Q: What is the target?

A: It is a Rosistilla protein annotated as a nickel uptake substrate-specific transmembrane region, possibly just one domain of it. The binder is a nanobody, numbered sequentially rather than by an antibody scheme. Every structure and binding effect here is computed, not measured.

Q: These are the starting sequences.

Target: MPETGLVEGTVTMDGQPLPNVSIVFQPQDDPKARASMALSDEQGHYSLSYHADKQGALIGPHKVSVTTPSDAPDPSGQAKEPIPAKYNSKSELVVEVQAGSNDIPLELTSK

Binder: EVQLVESGGGLVQAGGSLRLSCVASGIGYGLIFAAWYRQPPGNERDWVATIYKDLTVYADSVKGRFTVSRDNAKNTLYLQMNSLEPEDTATYYCWDYFEKIWGQGTLVTVSS

A model of the two together, with the target as the first chain:
Amino acid sequence: MPETGLVEGTVTMDGQPLPNVSIVFQPQDDPKARASMALSDEQGHYSLSYHADKQGALIGPHKVSVTTPSDAPDPSGQAKEPIPAKYNSKSELVVEVQAGSNDIPLELTSK
Amino acid sequence: EVQLVESGGGLVQAGGSLRLSCVASGIGYGLIFAAWYRQPPGNERDWVATIYKDLTVYADSVKGRFTVSRDNAKNTLYLQMNSLEPEDTATYYCWDYFEKIWGQGTLVTVSS
């Protein structure tokens, strides 16, 4: 198991907690590396898992994507993603994961 | 290779209950981040519920009637469906977020 940094934070949209969204941290240095993922809770809080048995994300820079659970991941499924593309399919969010603990807020805007 | 297999579907009267199972094979970890979806006949696949660790989130149409649970020792995700309505008729699929795979689906038919 590679070393990971623990990652948690709060995701907001226009300053308001954004509950029930899927968060993916994809390592930027190696696009084939395993991503870390979470679902935000009712207060918009998230805590990443790298694997079922390992928390956190790989050390280094990550591209972050935020989507809703109602978004169908299967190409045959059809759903429109309400979160702006700059936070998912055209993500502009890049964050650095350090060893130890990381508090990484995700402050999204609807525009 | 990870595979997901749903079971437990069938014909049930309105107001009845069913429990669906989704068994994951070919992995050494449980279904920690997974979901149930359903596809009504002739319609698009709709999200039903997601589980991540101890968090569960439900679509409004099933909230209070459906419950997701997980047995990590058996690598199995469950969907307990109570107070079933004809509108719940669909093929139900499980989805694993980490492996990005679907099961084959299990058909639930709710008759009046």
């Amino acid at each position: 198991m590679p070393e990971t940094g623990l990652v948690e934070g709060t995701v907001t949209m226009d300053g308001q907690p954004l509950p029930n969204v899927s968060i993916v941290f994809q390592p930027q240095d190696d696009p084939k590396a395993r991503a870390s993922m979470a679902l935000s809770d009712e207060q918009g809080h998230y805590s990443l898992s790298y694997h079922a048995d390992k928390q956190g994300a790989l050390i280094g820079p990550h591209k972050v994507s935020v989507t809703t659970p109602s978004d169908a991941p299967d190409p045959s499924g059809q759903a429109k993603e309400p979160i702006p593309a700059k936070y998912n399919s055209k993500s502009e969010l890049v964050v650095e994961v350090q060893a130890g603990s990381n508090d990484i807020p995700l402050e999204l805007t609807s525009k | 290779e990870v595979q997901l297999v749903e079971s437990g579907g069938g014909l049930v009267q309105a107001g009845g209950s069913l429990r669906l199972s989704c068994v994951a094979s070919g992995i050494g970890y449980g279904l920690i981040f997974a979901a149930w979806y359903r596809q009504p006949p002739g319609n698009e696949r709709d999200w039903v519920a997601t589980i991540y660790k101890d968090l569960t989130v439900y679509a409004d149409s099933v909230k209070g009637r459906f419950t997701v649970s997980r047995d990590n020792a058996k690598n199995t995700l469950y969907l307990q469906m109570n107070s079933l309505e004809p509108e719940d008729t669909a093929t139900y699929y499980c989805w694993d977020y980490f492996e990005k795979i679907w099961g084959q689906g299990t058909l639930v038919t709710v008759s009046s």

Where is the site?

A: It centres on the target's Met37–Leu39 strand and the neighbouring Ser47–Ala52 stretch, with Asn20, Arg34, Asp41, Pro69 and Pro73 around them.

Q: Take G30S+Y52N+Y97E. Binder Gly30 has no steady contact and Tyr97 grazes the target. Tyr52, in CDR2, packs against target Met37–Leu39 and Ser49 and hydrogen-bonds to Met37, Ser47 and Ser49. True or false: this variant and the parent sequence bind about equally?

A: False; it is predicted to bind worse, with no reliable placement. Losing Tyr52's network is a plausible cause, but the swaps cannot be separated.

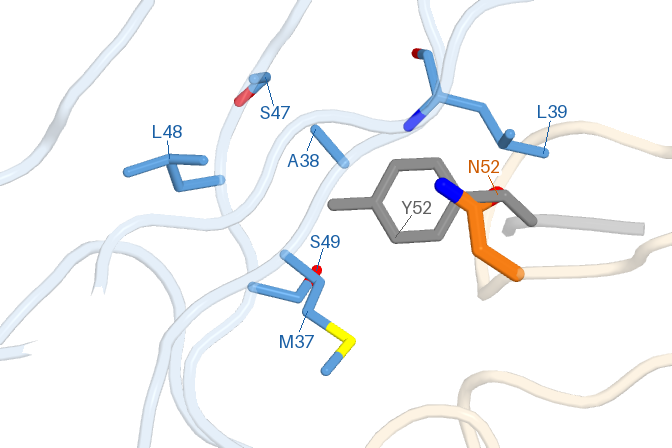
Y52N near target Met37–Leu39 and Ser47–Ser49, with the old side chain gray, the new one orange and the target blue. In every panel, a dashed line is a polar contact in that particular model; only those that persist from model to model count as bonds in the text.

Q: Binder Glu99, in CDR3, forms a salt bridge with target Arg34. Does E99H improve affinity?

A: No, predicted affinity is far poorer, and the pose becomes uncertain. Histidine lacks the negative charge that probably helps hold this parent sequence in place.

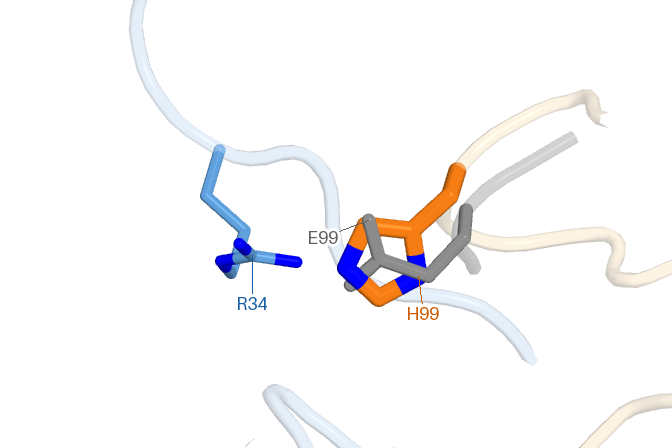
E99H beside target Arg34.

Q: In the binder's CDR1, Gly28 has no steady contact, Tyr29 rests on target His51 and Ala52, and Phe33 on Met37 and Ala38. What does G28Y+Y29H+F33N do to engagement?

A: It probably weakens it greatly; no dependable pose emerges. Asparagine would cover that nonpolar patch poorly, though any of the swaps could contribute.

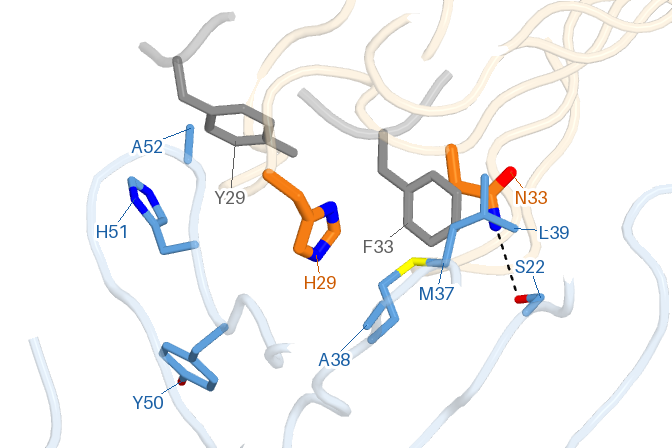
F33N and Y29H near target Met37–Leu39 and Tyr50–Ala52.

Q: Binder Val57, in CDR2, touches target Asn20. Does V57H damage the interface?

A: No, it likely benefits binding, and it joins the parent sequence. His57 still lies against Asn20. Its polar ring may suit that amide better, though no new contact explains the gain.

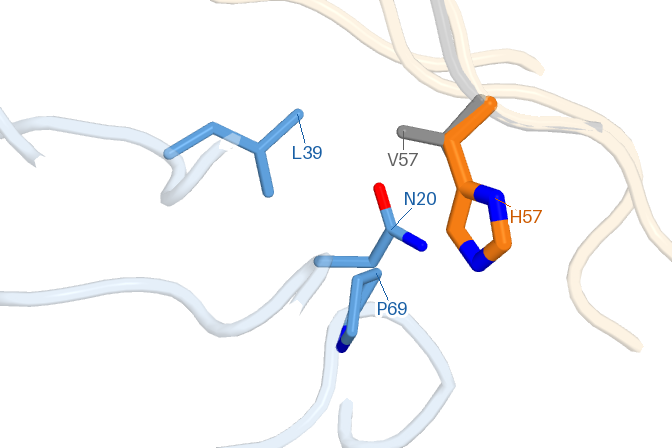
V57H with target Asn20, Leu39 and Pro69.

Q: Binder Leu55, also in CDR2, sits against target Leu39 and Asp41. Following L55I, how does binding compare?

A: It is predicted to be worse. Ile55 keeps Asp41 but loses Leu39, suggesting that branching nearer the backbone puts the nonpolar bulk in the wrong place.

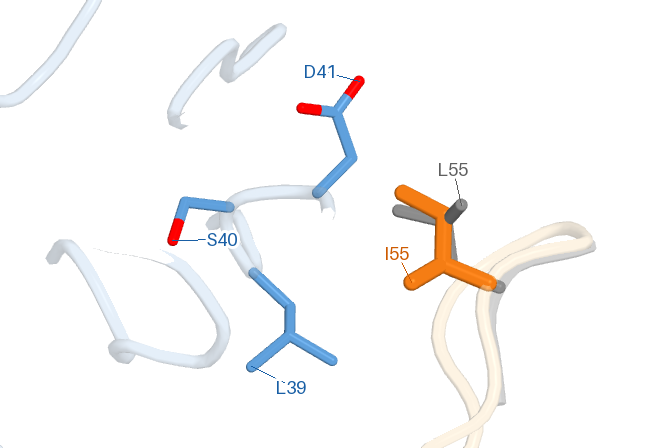
L55I beside target Leu39–Asp41.

Q: Y29F removes the hydroxyl from the binder ring lying on target His51 and Ala52. Is it true that binding stays about equal?

A: No, the variant is predicted to bind far worse, without a convincing pose. Tyr29 shows no hydrogen bond to the target, so the contacts leave this unexplained.

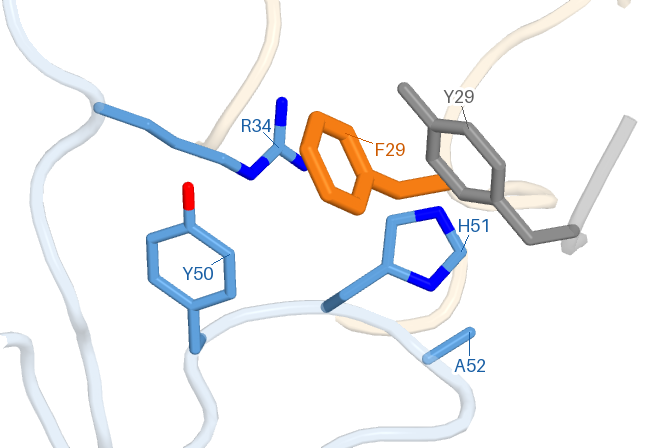
Y29F, laid onto the parent sequence's pose, near target Arg34 and Tyr50–Ala52.

Q: Binder His57 leans on target Asn20. Does H57N give better affinity?

A: No, far poorer affinity is expected, and the placement is unclear. Polarity alone seems insufficient; histidine's size and flat shape may matter.

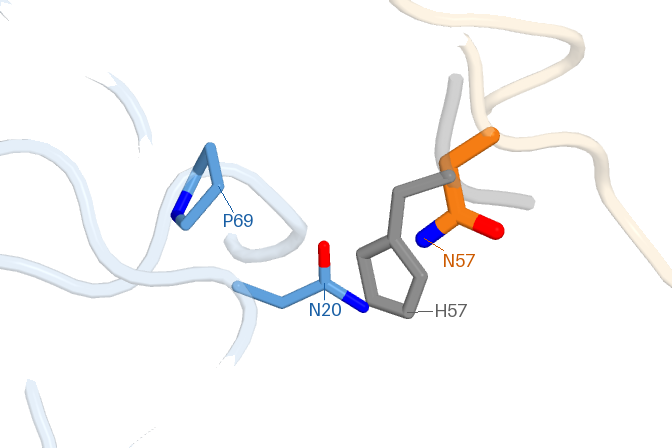
H57N with target Asn20 and Pro69.

Q: Binder Tyr29 contacts target His51 and Ala52, Gly30 has no steady partner, and Ile32 meets Ala52. What should Y29A+G30S+I32L do to engagement?

A: It probably strengthens it, and all three swaps are kept. Ala29 has no steady contact, Ser30 brushes Ala52, and Leu32 grazes Ser49, His51 and Ala52. Binder framework residues Tyr37 and Trp102 gain packing on target Pro73. A reshaped CDR1 may let the nanobody settle better. No single swap earns the credit, but an aromatic at 29 appears dispensable in this combination.

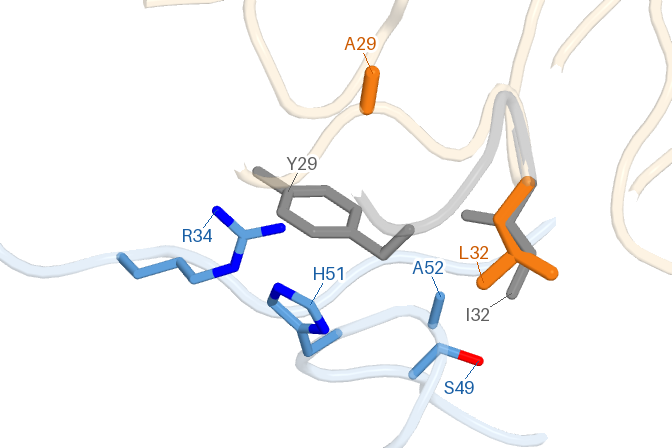
I32L and Y29A near target Arg34, Ser49, His51 and Ala52.

Q: Binder Phe98, in CDR3, nestles among target Arg34, Met37, Ser49 and Tyr50. Does F98Y harm the interface?

A: Yes, binding likely suffers greatly. Tyr98 retains Arg34 and Met37 but loses the other two, and binder Tyr37 leaves target Pro73. There may be no room for the hydroxyl.

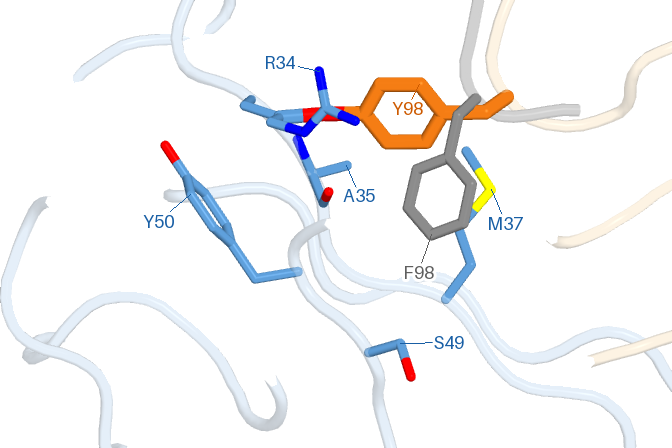
F98Y among target Arg34, Ala35, Met37, Ser49 and Tyr50.

Q: L55S replaces the binder leucine touching target Leu39 and Asp41. How does it compare with the parent sequence?

A: It is modelled as binding far worse, with no settled pose. Small, polar serine presumably cannot cover Leu39, consistent with the isoleucine result.

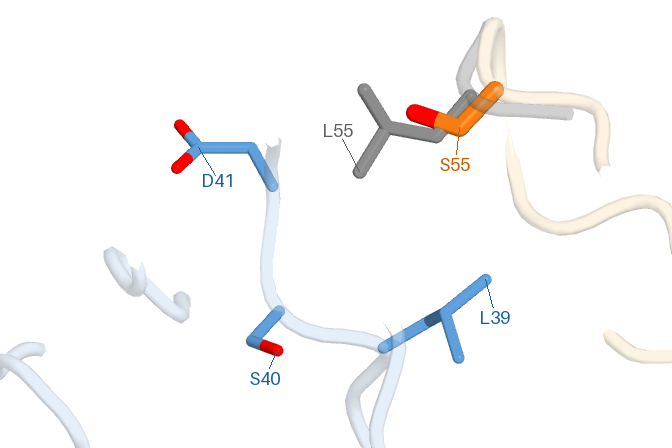
L55S beside target Leu39–Asp41.

Q: Binder Trp95, in CDR3, packs against target Pro73. True or false: W95L binds about as well as the parent sequence?

A: True, the prediction is about equal, and Trp95 stays. Leu95 has no steady contact, and binder Tyr37 and Trp102 also lose Pro73. That patch seems to contribute little here.

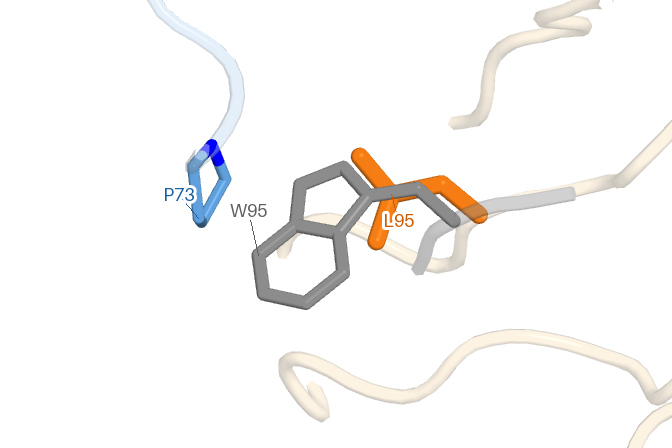
W95L beside target Pro73.

Q: Binder Leu32 skims target Ser49, His51 and Ala52, Phe33 covers Met37–Leu39, and Tyr97 grazes Ser22, Met37 and Pro69. Does L32N+F33Y+Y97M raise affinity?

A: No, computed affinity is far poorer, with no trustworthy pose. Added polarity at 32 and 33 may disturb nonpolar packing, but no swap is isolated.

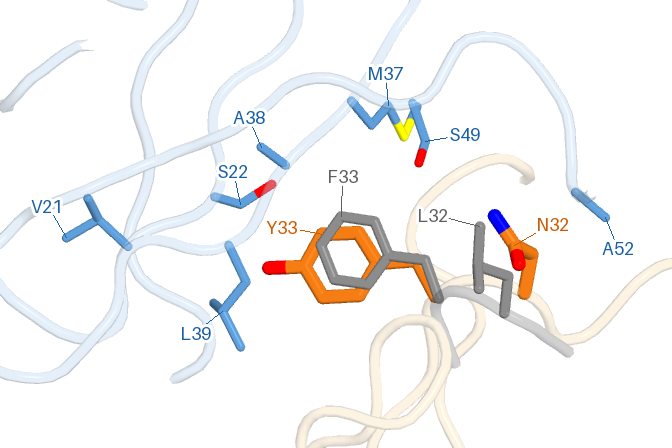
F33Y and L32N near target Ser22, Met37–Leu39, Ser49 and Ala52.

Q: What does L32D alone do to engagement, given binder Leu32's light touch on target Ser49, His51 and Ala52?

A: It probably weakens it greatly. Asp32 packs on Ala52, while binder Tyr52 loses packing on target Met37 and Leu55 loses Leu39. A charge with no partner may be costly here, unsettling the neighbouring CDR2.

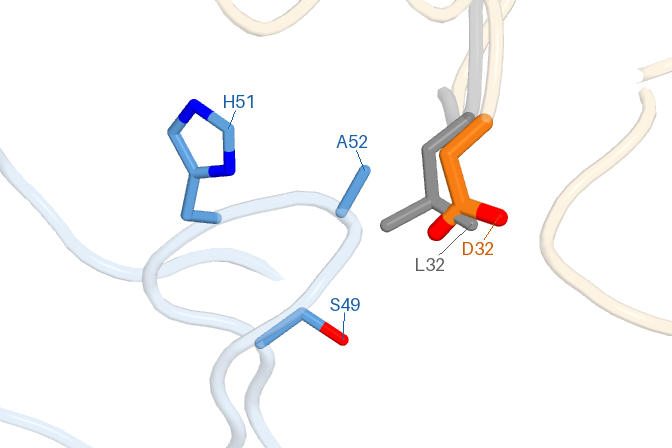
L32D with target Ser49, His51 and Ala52.

Q: Binder Tyr52 packs along target Met37–Leu39 and hydrogen-bonds to Met37, Ser47 and Ser49. Does Y52K damage the interface?

A: Yes, binding likely suffers badly, and no clear pose remains. Flexible, charged lysine presumably cannot replace a ring that both packs and positions a hydroxyl.

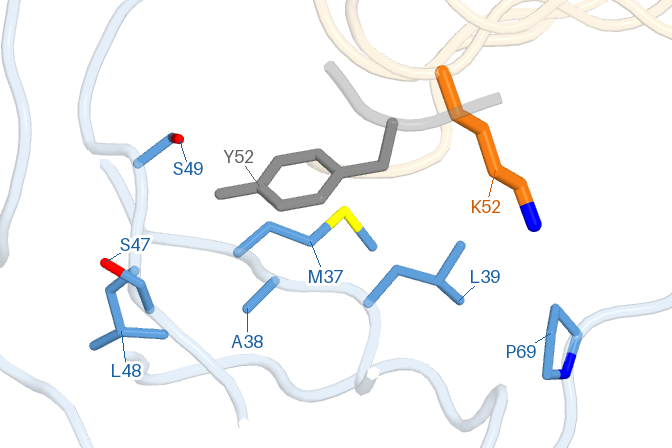
Y52K near target Met37–Leu39, Ser47–Ser49 and Pro69.

Q: Binder Lys53 brushes target Ser47, Ser49 and Gln55, His57 meets Asn20 and Pro69, and Trp95 meets Pro73. How does K53L+H57L+W95M compare?

A: It is predicted to bind far worse, and its position is unresolved. Since 95 tolerates leucine, suspicion leans toward the CDR2 swaps, which put hydrocarbon beside polar groups, but that remains an inference.

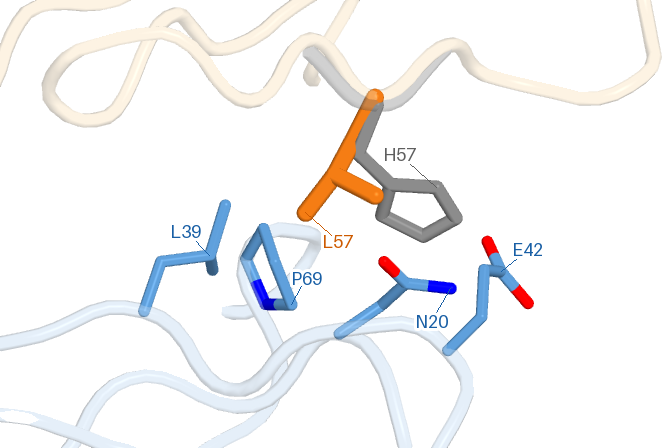
H57L, laid onto the parent sequence's pose, near target Asn20, Leu39, Glu42 and Pro69.

Q: Binder Thr50, in CDR2, only just reaches target Leu39 and Pro69. Is it true that T50R leaves binding about equal?

A: No, it is predicted to bind better and becomes the parent sequence. Arg50 packs on both residues and hydrogen-bonds to target Ser22 and Asn20, including the Asn20 backbone. Its length probably lets it cross nonpolar surface to reach polar partners.

Binder His57 also gains target Leu39, Asp41 and a hydrogen bond to the Ser40 backbone. These gains apparently outweigh losing the Glu99 salt bridge and the packing of binder Tyr37 and Trp47 on target Pro73 and Ser70, respectively.

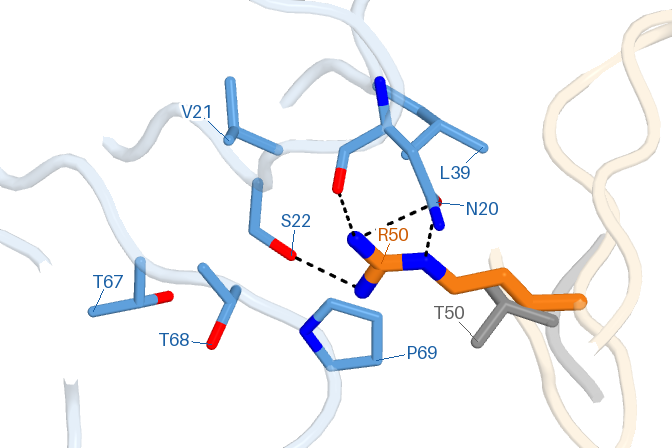
T50R among target Asn20–Ser22, Leu39 and Thr67–Pro69.

Q: Binder His57 now touches target Asn20, Leu39 and Asp41 and bonds to Ser40. Does the reversal H57V improve affinity?

A: No, predicted affinity is far poorer. The nanobody adopts a different pose, in which Val57 has no steady contact. Valine's side chain cannot hydrogen-bond and is probably too short for this spot.

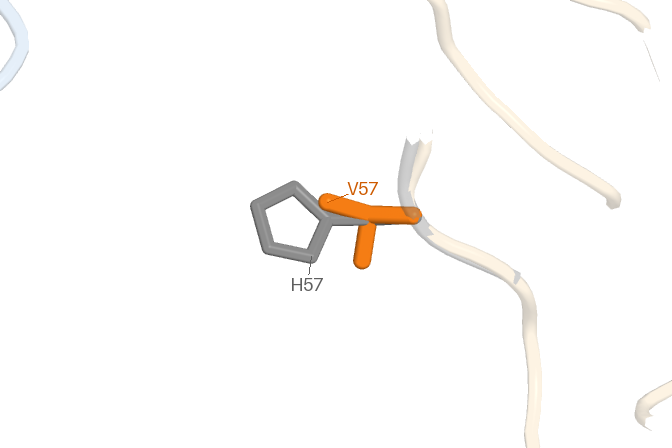
H57V, with the old binder laid onto the new pose and no target residue close enough to draw.

Q: Which design is best overall?

A: The one carrying Y29A+G30S+I32L+T50R+V57H. It is predicted to bind far better than the start, with a confidently modelled interface.

Final sequence: EVQLVESGGGLVQAGGSLRLSCVASGIGASLLFAAWYRQPPGNERDWVARIYKDLTHYADSVKGRFTVSRDNAKNTLYLQMNSLEPEDTATYYCWDYFEKIWGQGTLVTVSS

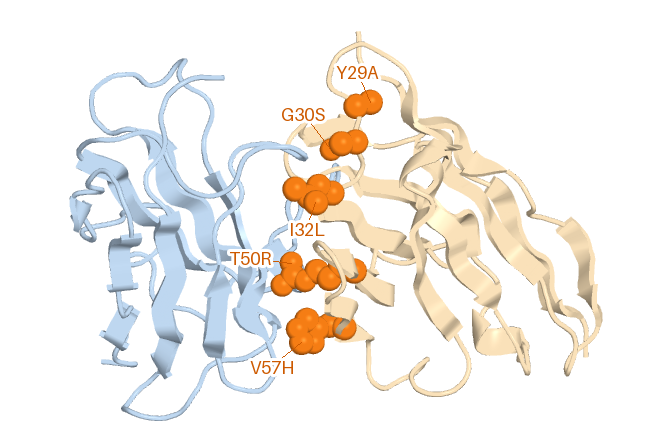
The final complex, with the target pale blue, the binder pale orange and changed side chains as orange spheres.

Q: What does this target want from a binder?

A: The predictions favor nonpolar cover for target Met37–Leu39, bordered by hydrogen bonds. In the binder, that means tyrosine at 52 for both jobs, arginine at 50 reaching target Asn20 and Ser22, histidine at 57 reaching the Ser40 backbone, and leucine at 55 against Leu39. Phenylalanine suits 98 and also covers the strand from 33, though 33 is never varied alone.

They also favor the CDR1 combination of Ala29, Ser30 and Leu32, while 95 tolerates leucine. Glu99 is worth keeping cautiously, since its salt bridge is absent from the final interface. The swaps they discourage include aspartate at 32, lysine at 52, isoleucine or serine at 55, valine or asparagine at 57, and an added hydroxyl at 98.